Redesigning a nanobody against a phosphoglycerate mutase-like protein

The starting design is a 126-residue nanobody that sits mainly against surface loops of its target, a phosphoglycerate mutase-like protein from Tremellomycetes. All structures and binding outcomes here are computed predictions, not laboratory measurements.

Target sequence: MSHCPTDKRIFLVRHAQAEHNVFSDWSIHDPSLTPVGRRQAGRLQDETIGSLQGTAQLLVTSPLRRTMETTLIAFPELKRRLEAEGKKVVLLDIAQEVEDLPCDTPLHPREELASSMDGMFSDLDFTGLSPDYASKQGIFDPERAAERAELVRKWLRERPEQEIVLVAHGDILRYIVDGHHSSRRWRNAEVCEFAFQAGFEDPEARLVERRSTHDKKPAVIQTPTPPTSEGSKSPGPMFAMSP

Starting binder: EVQLLESGGGEVQPGGSLRLSCAASGFTVSNAQMSWYRQAPGKQREWVSTILSNGGTNYAESVKGRFTISRDNAKNTLYLQMSSLRAEDTAVYYCAAILQEAGKLVPLGFRKKMYWGQGTLVTVKP

Modelled complex:
């Protein structure tokens, strides 16, 4: 068990393209991946099969459909290896997207999630979902996003695993990495590596991007995707690229 | 400061028509995603229709071909034209808007916020 958080390798991943990204239609409830998004996740699989899929010791995803789909398509060898060690893919309810828009809200109550989408998610570890995970109330309130993100950082720091993959969303990842709703761009299916800035004495469990990744254009996987809805100057930050 | 005020609800016979209006203030409807939702007694709120800022429209299957969403940018007003009404269309209808908060603070990462009107009751007699 690593006792030094600064030695951990945390791979943060934004989900692949989902239905709400195509026309910036945020009224789509808990959207699924598009065909383009499934291909992006497939490329992520190819690009990580010789690296983090062989070394990561825990695979974690937000319980929104697009992040679970990205996880299953992109990291099947990692999942298989971890399952052989008795570890399932972990659903982390506090890693869900920030806002209470329909696209950011889980569609299924906890008890229905395993059977949804023809049982696609049936073998994930559901023990981390609170009964009210879909409510956007309490810790899931959008106004508590910075606090929730700190809980995610602390959760990652407390894990015994030295190398962890977390699949989540553009806005919550800004809070996780930067502590606020920053201008940091997250592309669909982008992977970035982080470590903890200090040991357990850091009350905020702050992350820092790995120096070598930062110095060398840090994205582990570079997609040629145009600017995303959260960072685009044209057609505007809230609109995904149209097909 | 953002307000959404629905009107046009009332009682109607099966097969009848109603036009709902939603007067918006504090923002321009063409810069937002505008939607209608409805909530029948004892049921969860459900999405009905959306008009995107670019004018694109979408509808729930249960209302396709019977309901039409539109807007009048000069009046800053959203509409829902309902026709061929059925008893199952009885609900409180809500206007909703999704728009960015304070545009100059974080130009690449604007928070999007959802705003709701007070609702207008539509009753289709059995």
């Amino acid at each position: 068990m690593s006792h030094c958080p600064t030695d951990k390798r945390i791979f943060l991943v934004r989900h692949a393209q989902a239905e709400h990204n195509v026309f910036s239609d945020w009224s789509i409830h808990d959207p699924s991946l598009t065909p383009v998004g499934r291909r992006q996740a497939g490329r992520l699989q190819d690009e990580t099969i010789g690296s983090l899929q062989g070394t990561a010791q825990l695979l974690v995803t937000s319980p929104l459909r697009r992040t679970m789909e990205t996880t299953l398509i992109a990291f099947p060898e990692l999942k298989r290896r971890l399952e052989a060690e008795g570890k399932k893919v972990v659903l982390l309810d506090i890693a869900q997207e920030v806002e209470d828009l329909p696209c950011d809200t889980p569609l299924h109550p906890r008890e229905e999630l395993a059977s949804s989408m023809d049982g696609m998610f049936s073998d994930l570890d559901f023990t981390g979902l609170s009964p009210d995970y879909a409510s956007k109330q309490g810790i899931f309130d959008p106004e508590r996003a910075a606090e929730r993100a700190e809980l995610v950082r602390k959760w990652l720091r407390e894990r015994p695993e030295q190398e962890i993959v977390l699949v989540a969303h553009g806005d919550i990842l800004r809070y996780i990495v930067d502590g606020h709703h920053s201008s940091r761009r997250w592309r669909n299916a982008e992977v970035c590596e982080f470590a903890f800035q200090a040991g357990f004495e850091d009350p905020e469990a702050r992350l820092v991007e790995r120096r070598s990744t930062h110095d060398k254009k840090p994205a582990v996987i570079q997609t040629p995707t145009p600017p995303t809805s959260e960072g685009s100057k044209s057609p505007g930050p809230m609109f995904a690229m149209s097909p | 400061e953002v307000q959404l005020l629905e009107s046009g609800g009332g009682e109607v016979q099966p097969g009848g028509s109603l036009r709902l209006s939603c007067a918006a203030s504090g923002f321009t409807v063409s810069n937002a995603q505008m939607s209608w939702y409805r909530q029948a007694p004892g049921k969860q709120r459900e999405w009905v229709s959306t008009i995107l800022s670019n004018g694109g429209t979408n509808y729930a299957e249960s209302v396709k071909g019977r309901f039409t969403i539109s807007r009048d940018n000069a009046k800053n007003t959203l509409y829902l034209q309902m026709s061929s009404l059925r008893a199952e269309d009885t609900a409180v209808y809500y206007c909703a808007a999704i728009l960015q908060e304070a545009g100059k603070l974080v130009p690449l990462g604007f928070r999007k916020k959802m705003y709701w009107g007070q609702g207008t009751l539509v009753t289709v007699k059995p």

Residues are numbered sequentially along each chain, not by an antibody scheme. In the binder's first binding loop, CDR1, Gln33 rests against target Trp26 and hydrogen bonds to the target backbone at Ser24 and Trp26. In CDR2, Thr50 hydrogen bonds to target Ser27, and Leu52 lies against target Asp25.

CDR3 supplies the rest. Its Ile98 and Lys112 press against target Trp26 and Leu101, Met114 meets target Pro102, and Leu108 meets target Ser183. Binder Arg111 forms salt bridges with target Glu99 and Glu143. Each candidate is built from, and compared with, the best design so far, called the parent sequence.

The predicted effect of the first swaps, Q100Y and R111N, is that binding gets much weaker. Binder Gln100 has no lasting contact in the parent sequence, whereas Arg111 pairs with two target glutamates that a short, neutral asparagine cannot salt bridge. Losing that charge is a plausible cause, but the swaps come together, and the candidate has no reliable placement to inspect. Neither is kept.

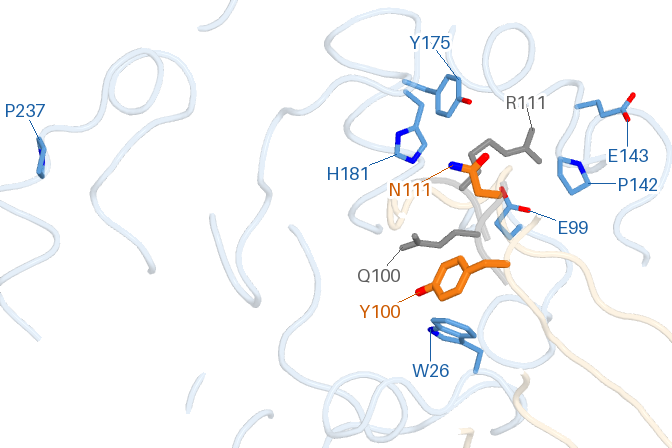
R111N and Q100Y, with old side chains in gray, new ones in orange, and target residues including Glu99, Glu143 and His181 in blue. Throughout, dashed lines are the polar contacts of just the one model drawn; some don't hold up in repeat predictions, and the text doesn't count them.

With I98L and R111H on the binder, predicted affinity falls far below that of the parent sequence. No trustworthy pose emerges. Leucine changes the shape presented to target Trp26 and Leu101, while histidine, shorter than arginine and mostly uncharged, is a poorer partner for the glutamates. Either could be responsible, and both are dropped.

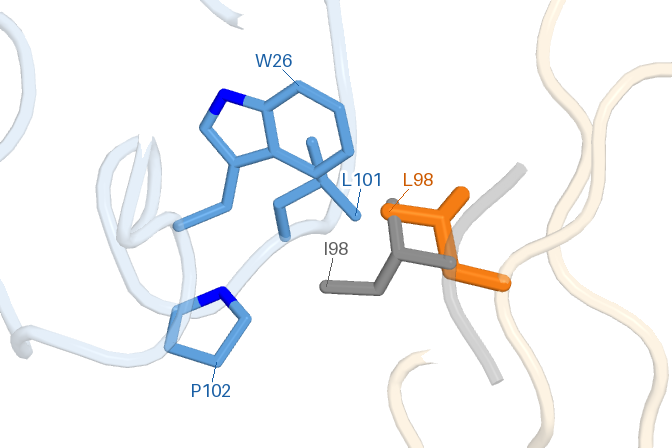
I98L beside target Trp26, Leu101 and Pro102.

Looking at G103S, the predicted binding verdict is neutral. Neither glycine nor serine holds a contact from this CDR3 position. The binder shifts and its Gln100 comes to rest on target Trp26, with no evident benefit, so the parent sequence stays.

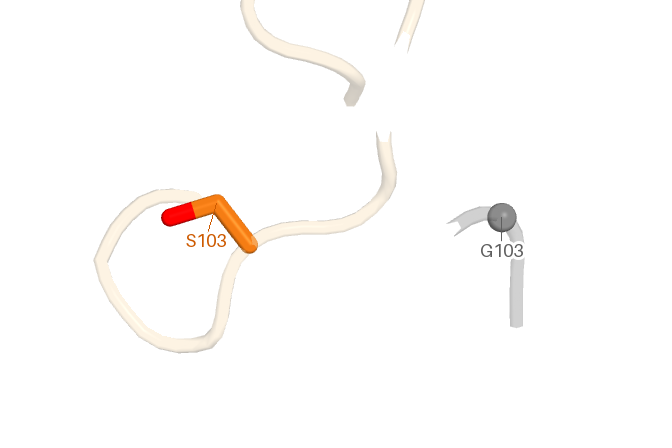
G103S, with the old binder laid onto the new pose and no target residue near enough to draw.

Carrying Q100P, the binder is predicted to bind better than the parent sequence. Proline, like the glutamine before it, makes no consistent contact, but binder Pro107 now reaches target Ser183. Proline restricts the backbone, so it may help by shaping CDR3. This candidate becomes the parent sequence.

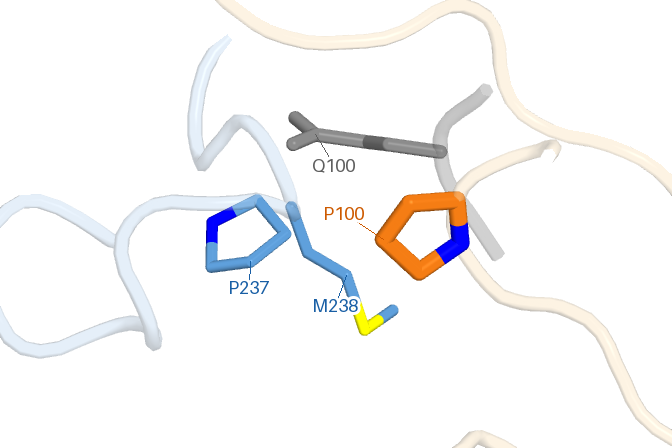
Q100P with target Pro237 and Met238.

The likely effect of R111Y with K112I is much weaker predicted binding. In the parent sequence, Arg111 holds both salt bridges and hydrogen bonds to the backbone of target Pro142, while Lys112 lies along target Trp26 and Leu101. The swaps remove two positive charges, and the candidate cannot be placed with confidence. It is discarded. Suspicion again falls on losing Arg111, although that change is not isolated.

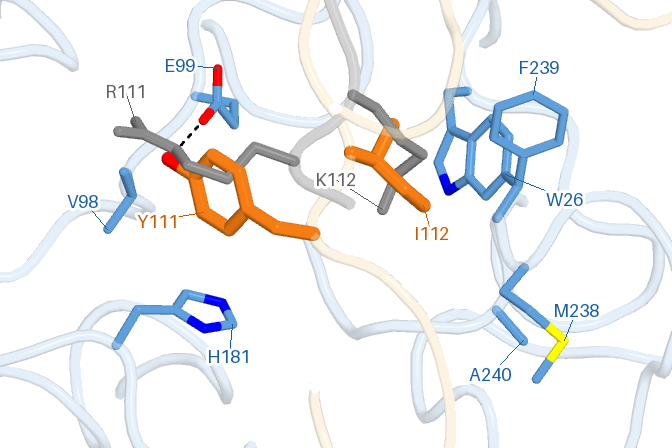
K112I and R111Y among target residues including Trp26, Glu99, His181 and Phe239.

With Q33N and P100E on the binder, computed affinity drops sharply. Asparagine is one carbon shorter than glutamine and may not reach the target backbone at Ser24 and Trp26. Glutamate removes the proline's constraint and adds negative charge to a loop facing acidic residues. Without a dependable pose, both explanations remain guesses. The parent sequence stands.

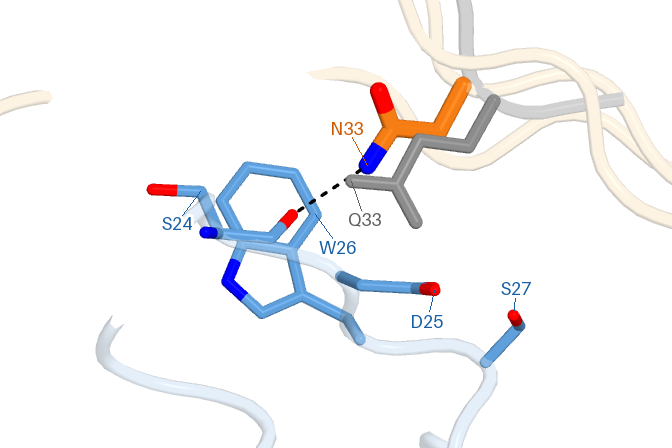
Q33N beside target Ser24, Asp25, Trp26 and Ser27.

Looking at V106P, the modelled binding verdict is unfavorable. In the parent sequence, Val106 leans on target His181. Proline gives up that contact, and binder Pro107 and Leu108 both lose target Ser183. Two consecutive prolines may bend this stretch away from the target in this pose. The swap is not kept.

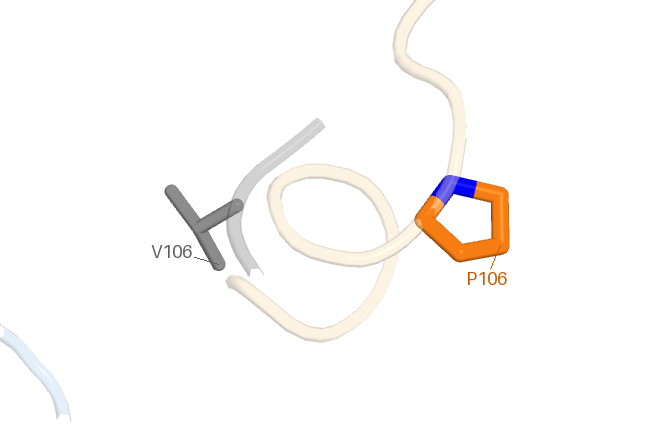
V106P, with the old binder overlaid on the new pose and no target residue within drawing range.

Carrying P107T, the binder is impaired in predicted binding. The original proline ring lies against target Ser182 and Ser183, whereas threonine retains only Ser183, and the pose moves. The ring probably offers a fit or stiffness that threonine lacks, and Pro107 stays.

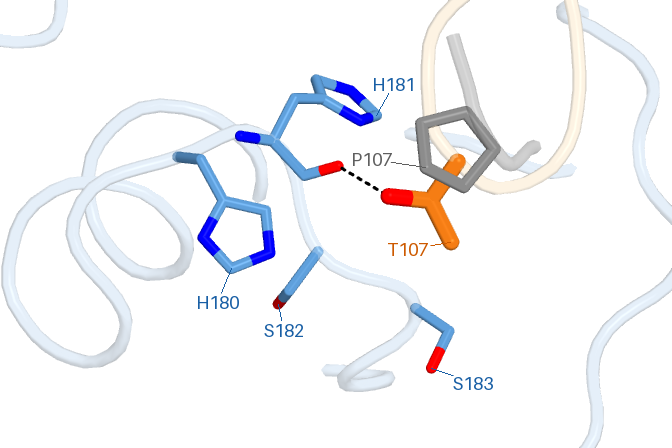
P107T near target His180, His181, Ser182 and Ser183, with the old binder laid onto the new pose.

The expected effect of K104F and F110I is that binding gets weaker. Binder Lys104 forms a salt bridge with target Glu143, while phenylalanine there finds no partner. Ile110 only grazes target His181, where Phe110 has no regular contact. As the binder shifts, its Gln33 gains a hydrogen bond to the backbone of target Ser27, but its Val106 and Pro107 leave target His181 and Ser183. The losses appear to outweigh the gains, though neither swap can be blamed alone. Both are dropped.

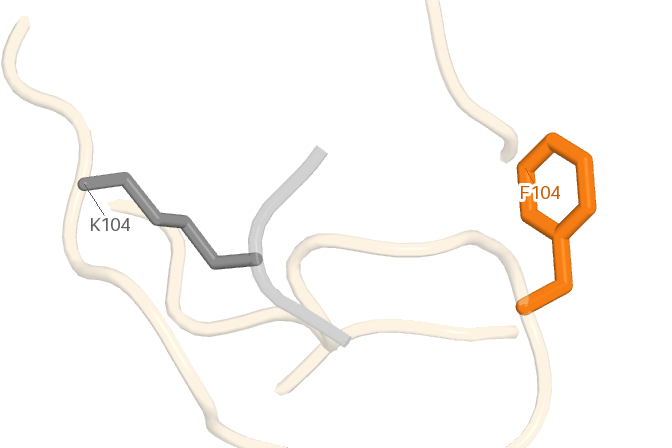
K104F, with the old binder superposed on the new pose and no target residue close enough to show.

With I98F and P100R on the binder, predicted affinity rises above that of the parent sequence. Phe98 keeps the isoleucine's contacts with target Trp26, Ser27 and Leu101 and extends to Pro102, suggesting that a broad aromatic ring covers this largely nonpolar patch better. Arg100 rests against target Glu230, a contact the proline lacks.

The pose also shifts. Binder Gln33 hydrogen bonds to target Asp25, the backbone of binder Leu108 bonds to target His181, and binder Lys113 takes over from Lys104 in pairing with target Glu143. Binder Gln33 and Thr50 give up close packing with target Trp26 and Ser27, respectively. This comparison cannot divide the credit, and both swaps enter the parent sequence.

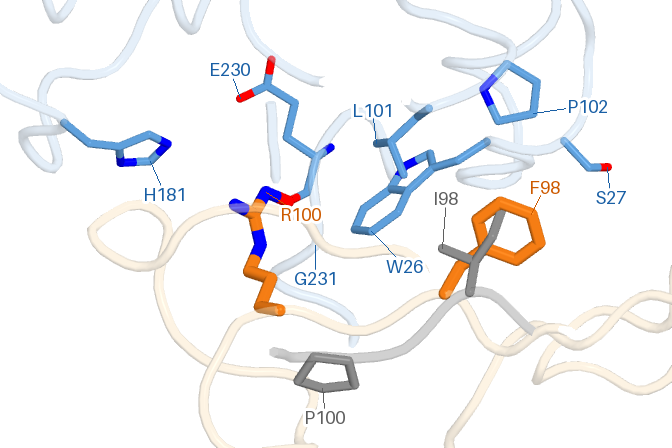
I98F and P100R with target residues including Trp26, Leu101, Pro102 and Glu230.

Looking at S53R together with V106P, the predicted binding verdict is favorable. Neither old side chain has a stable contact, and the new ones add little directly: Arg53 brushes target Ser24 and Trp26, and Pro106 brushes target Ser183. In the shifted pose, however, the backbones of binder Gly109 and Phe110 hydrogen bond to target His181, replacing the bond from binder Leu108.

V106P is predicted to be unfavorable in its earlier setting, but here the valine has no contact with target His181 to lose, which may explain the difference. Arg53 could also be supplying the gain. Both swaps are carried forward.

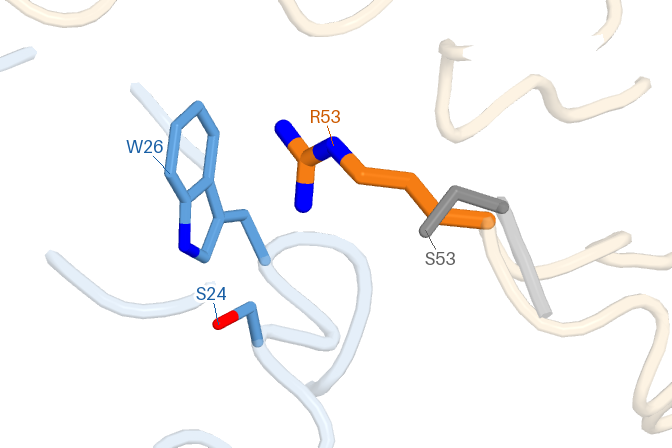
S53R near target Ser24 and Trp26, with the old binder laid onto the new pose.

Carrying F98I, the binder is predicted to bind far more weakly than the parent sequence. Isoleucine still meets target Trp26 and Leu101 but loses Ser27 and Pro102. The binder moves, breaking the hydrogen bonds from its Gln33 to target Ser27 and its Gly109 to target His181. New packing by binder Gln33, Pro107 and Met114 does not compensate. This lone swap isolates the value of Phe98, whose ring seems to set the pose for the surrounding hydrogen bonds. Phenylalanine stays.

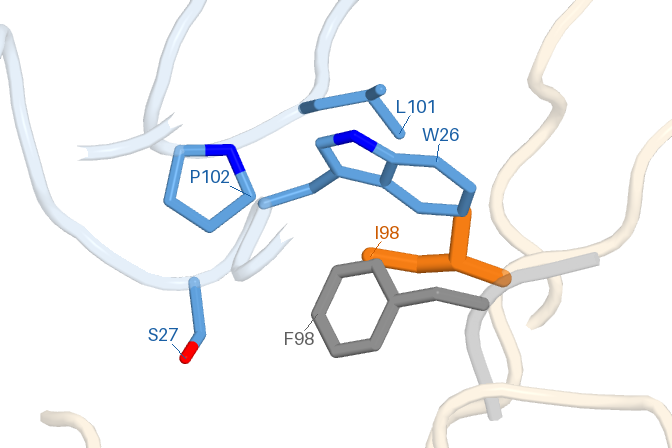
F98I against target Trp26, Ser27, Leu101 and Pro102.

The computed effect of F98I combined with A102P is that binding gets much weaker. Binder position 102 stays out of steady contact as either residue. Ile98 again misses target Ser27 and Pro102, the pose shifts, and binder Gln33 loses its bond to target Ser27. Binder Leu105 and Met114 pick up target His180 and Leu101, respectively, without rescuing the candidate. Losing the ring is probably explanation enough, and neither swap is kept.

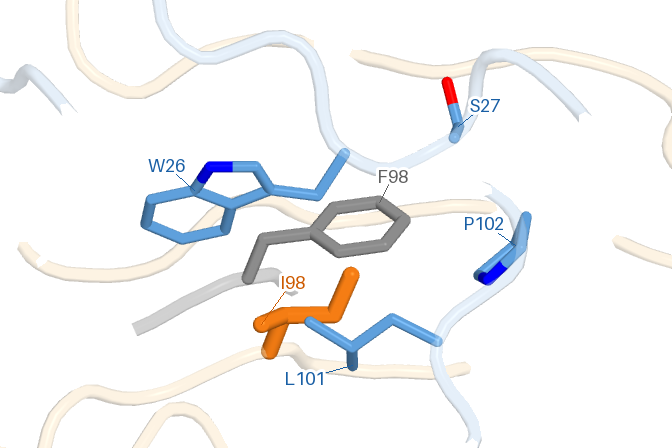
F98I in this candidate, with target Trp26, Ser27, Leu101 and Pro102.

With A102P and L105N on the binder, expected affinity decreases relative to the parent sequence. Neither position holds a target contact before or after, so the contacts do not explain the result. The swaps are dropped.

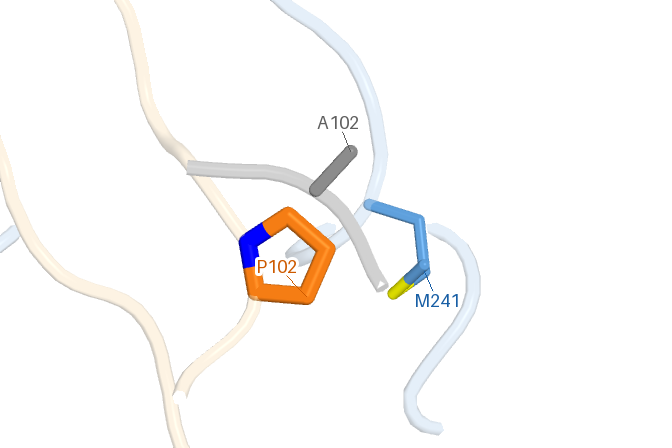
A102P near target Met241, with the old binder overlaid on the new pose.

The best design overall carries S53R, I98F, Q100R and V106P relative to the start, and its predicted binding is far better, with a confidently modelled interface.

Final binder: EVQLLESGGGEVQPGGSLRLSCAASGFTVSNAQMSWYRQAPGKQREWVSTILRNGGTNYAESVKGRFTISRDNAKNTLYLQMSSLRAEDTAVYYCAAFLREAGKLPPLGFRKKMYWGQGTLVTVKP

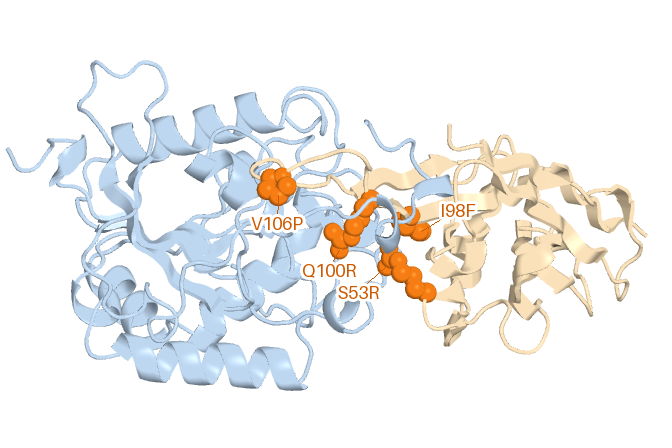
The whole final complex, with the target in pale blue, the binder in pale orange, and side chains that differ from the start as orange spheres.

Against this target, the predictions favor an aromatic ring at binder position 98, covering target Trp26, Ser27, Leu101 and Pro102, with the long side chains of binder Lys112 and Met114 alongside. They favor positive charge facing target Glu99 and Glu143, supplied by binder Arg111 and Lys113. The target loop from Phe23 to Ser27 takes hydrogen bonds from binder Gln33 and Thr50 and packing from Leu52. Target His181 and Ser183 are held largely through the binder's backbone at Pro107, Gly109 and Phe110, so loop shape appears to matter there.

The predictions argue against shrinking binder Phe98 to isoleucine or trading Pro107 for threonine. Less certainly, because the evidence comes from paired swaps, they argue against removing the binder's positive charge at 111 or 112, or shortening its Gln33. A new proline in CDR3 needs judging in each parent sequence, with attention to the contact it would displace.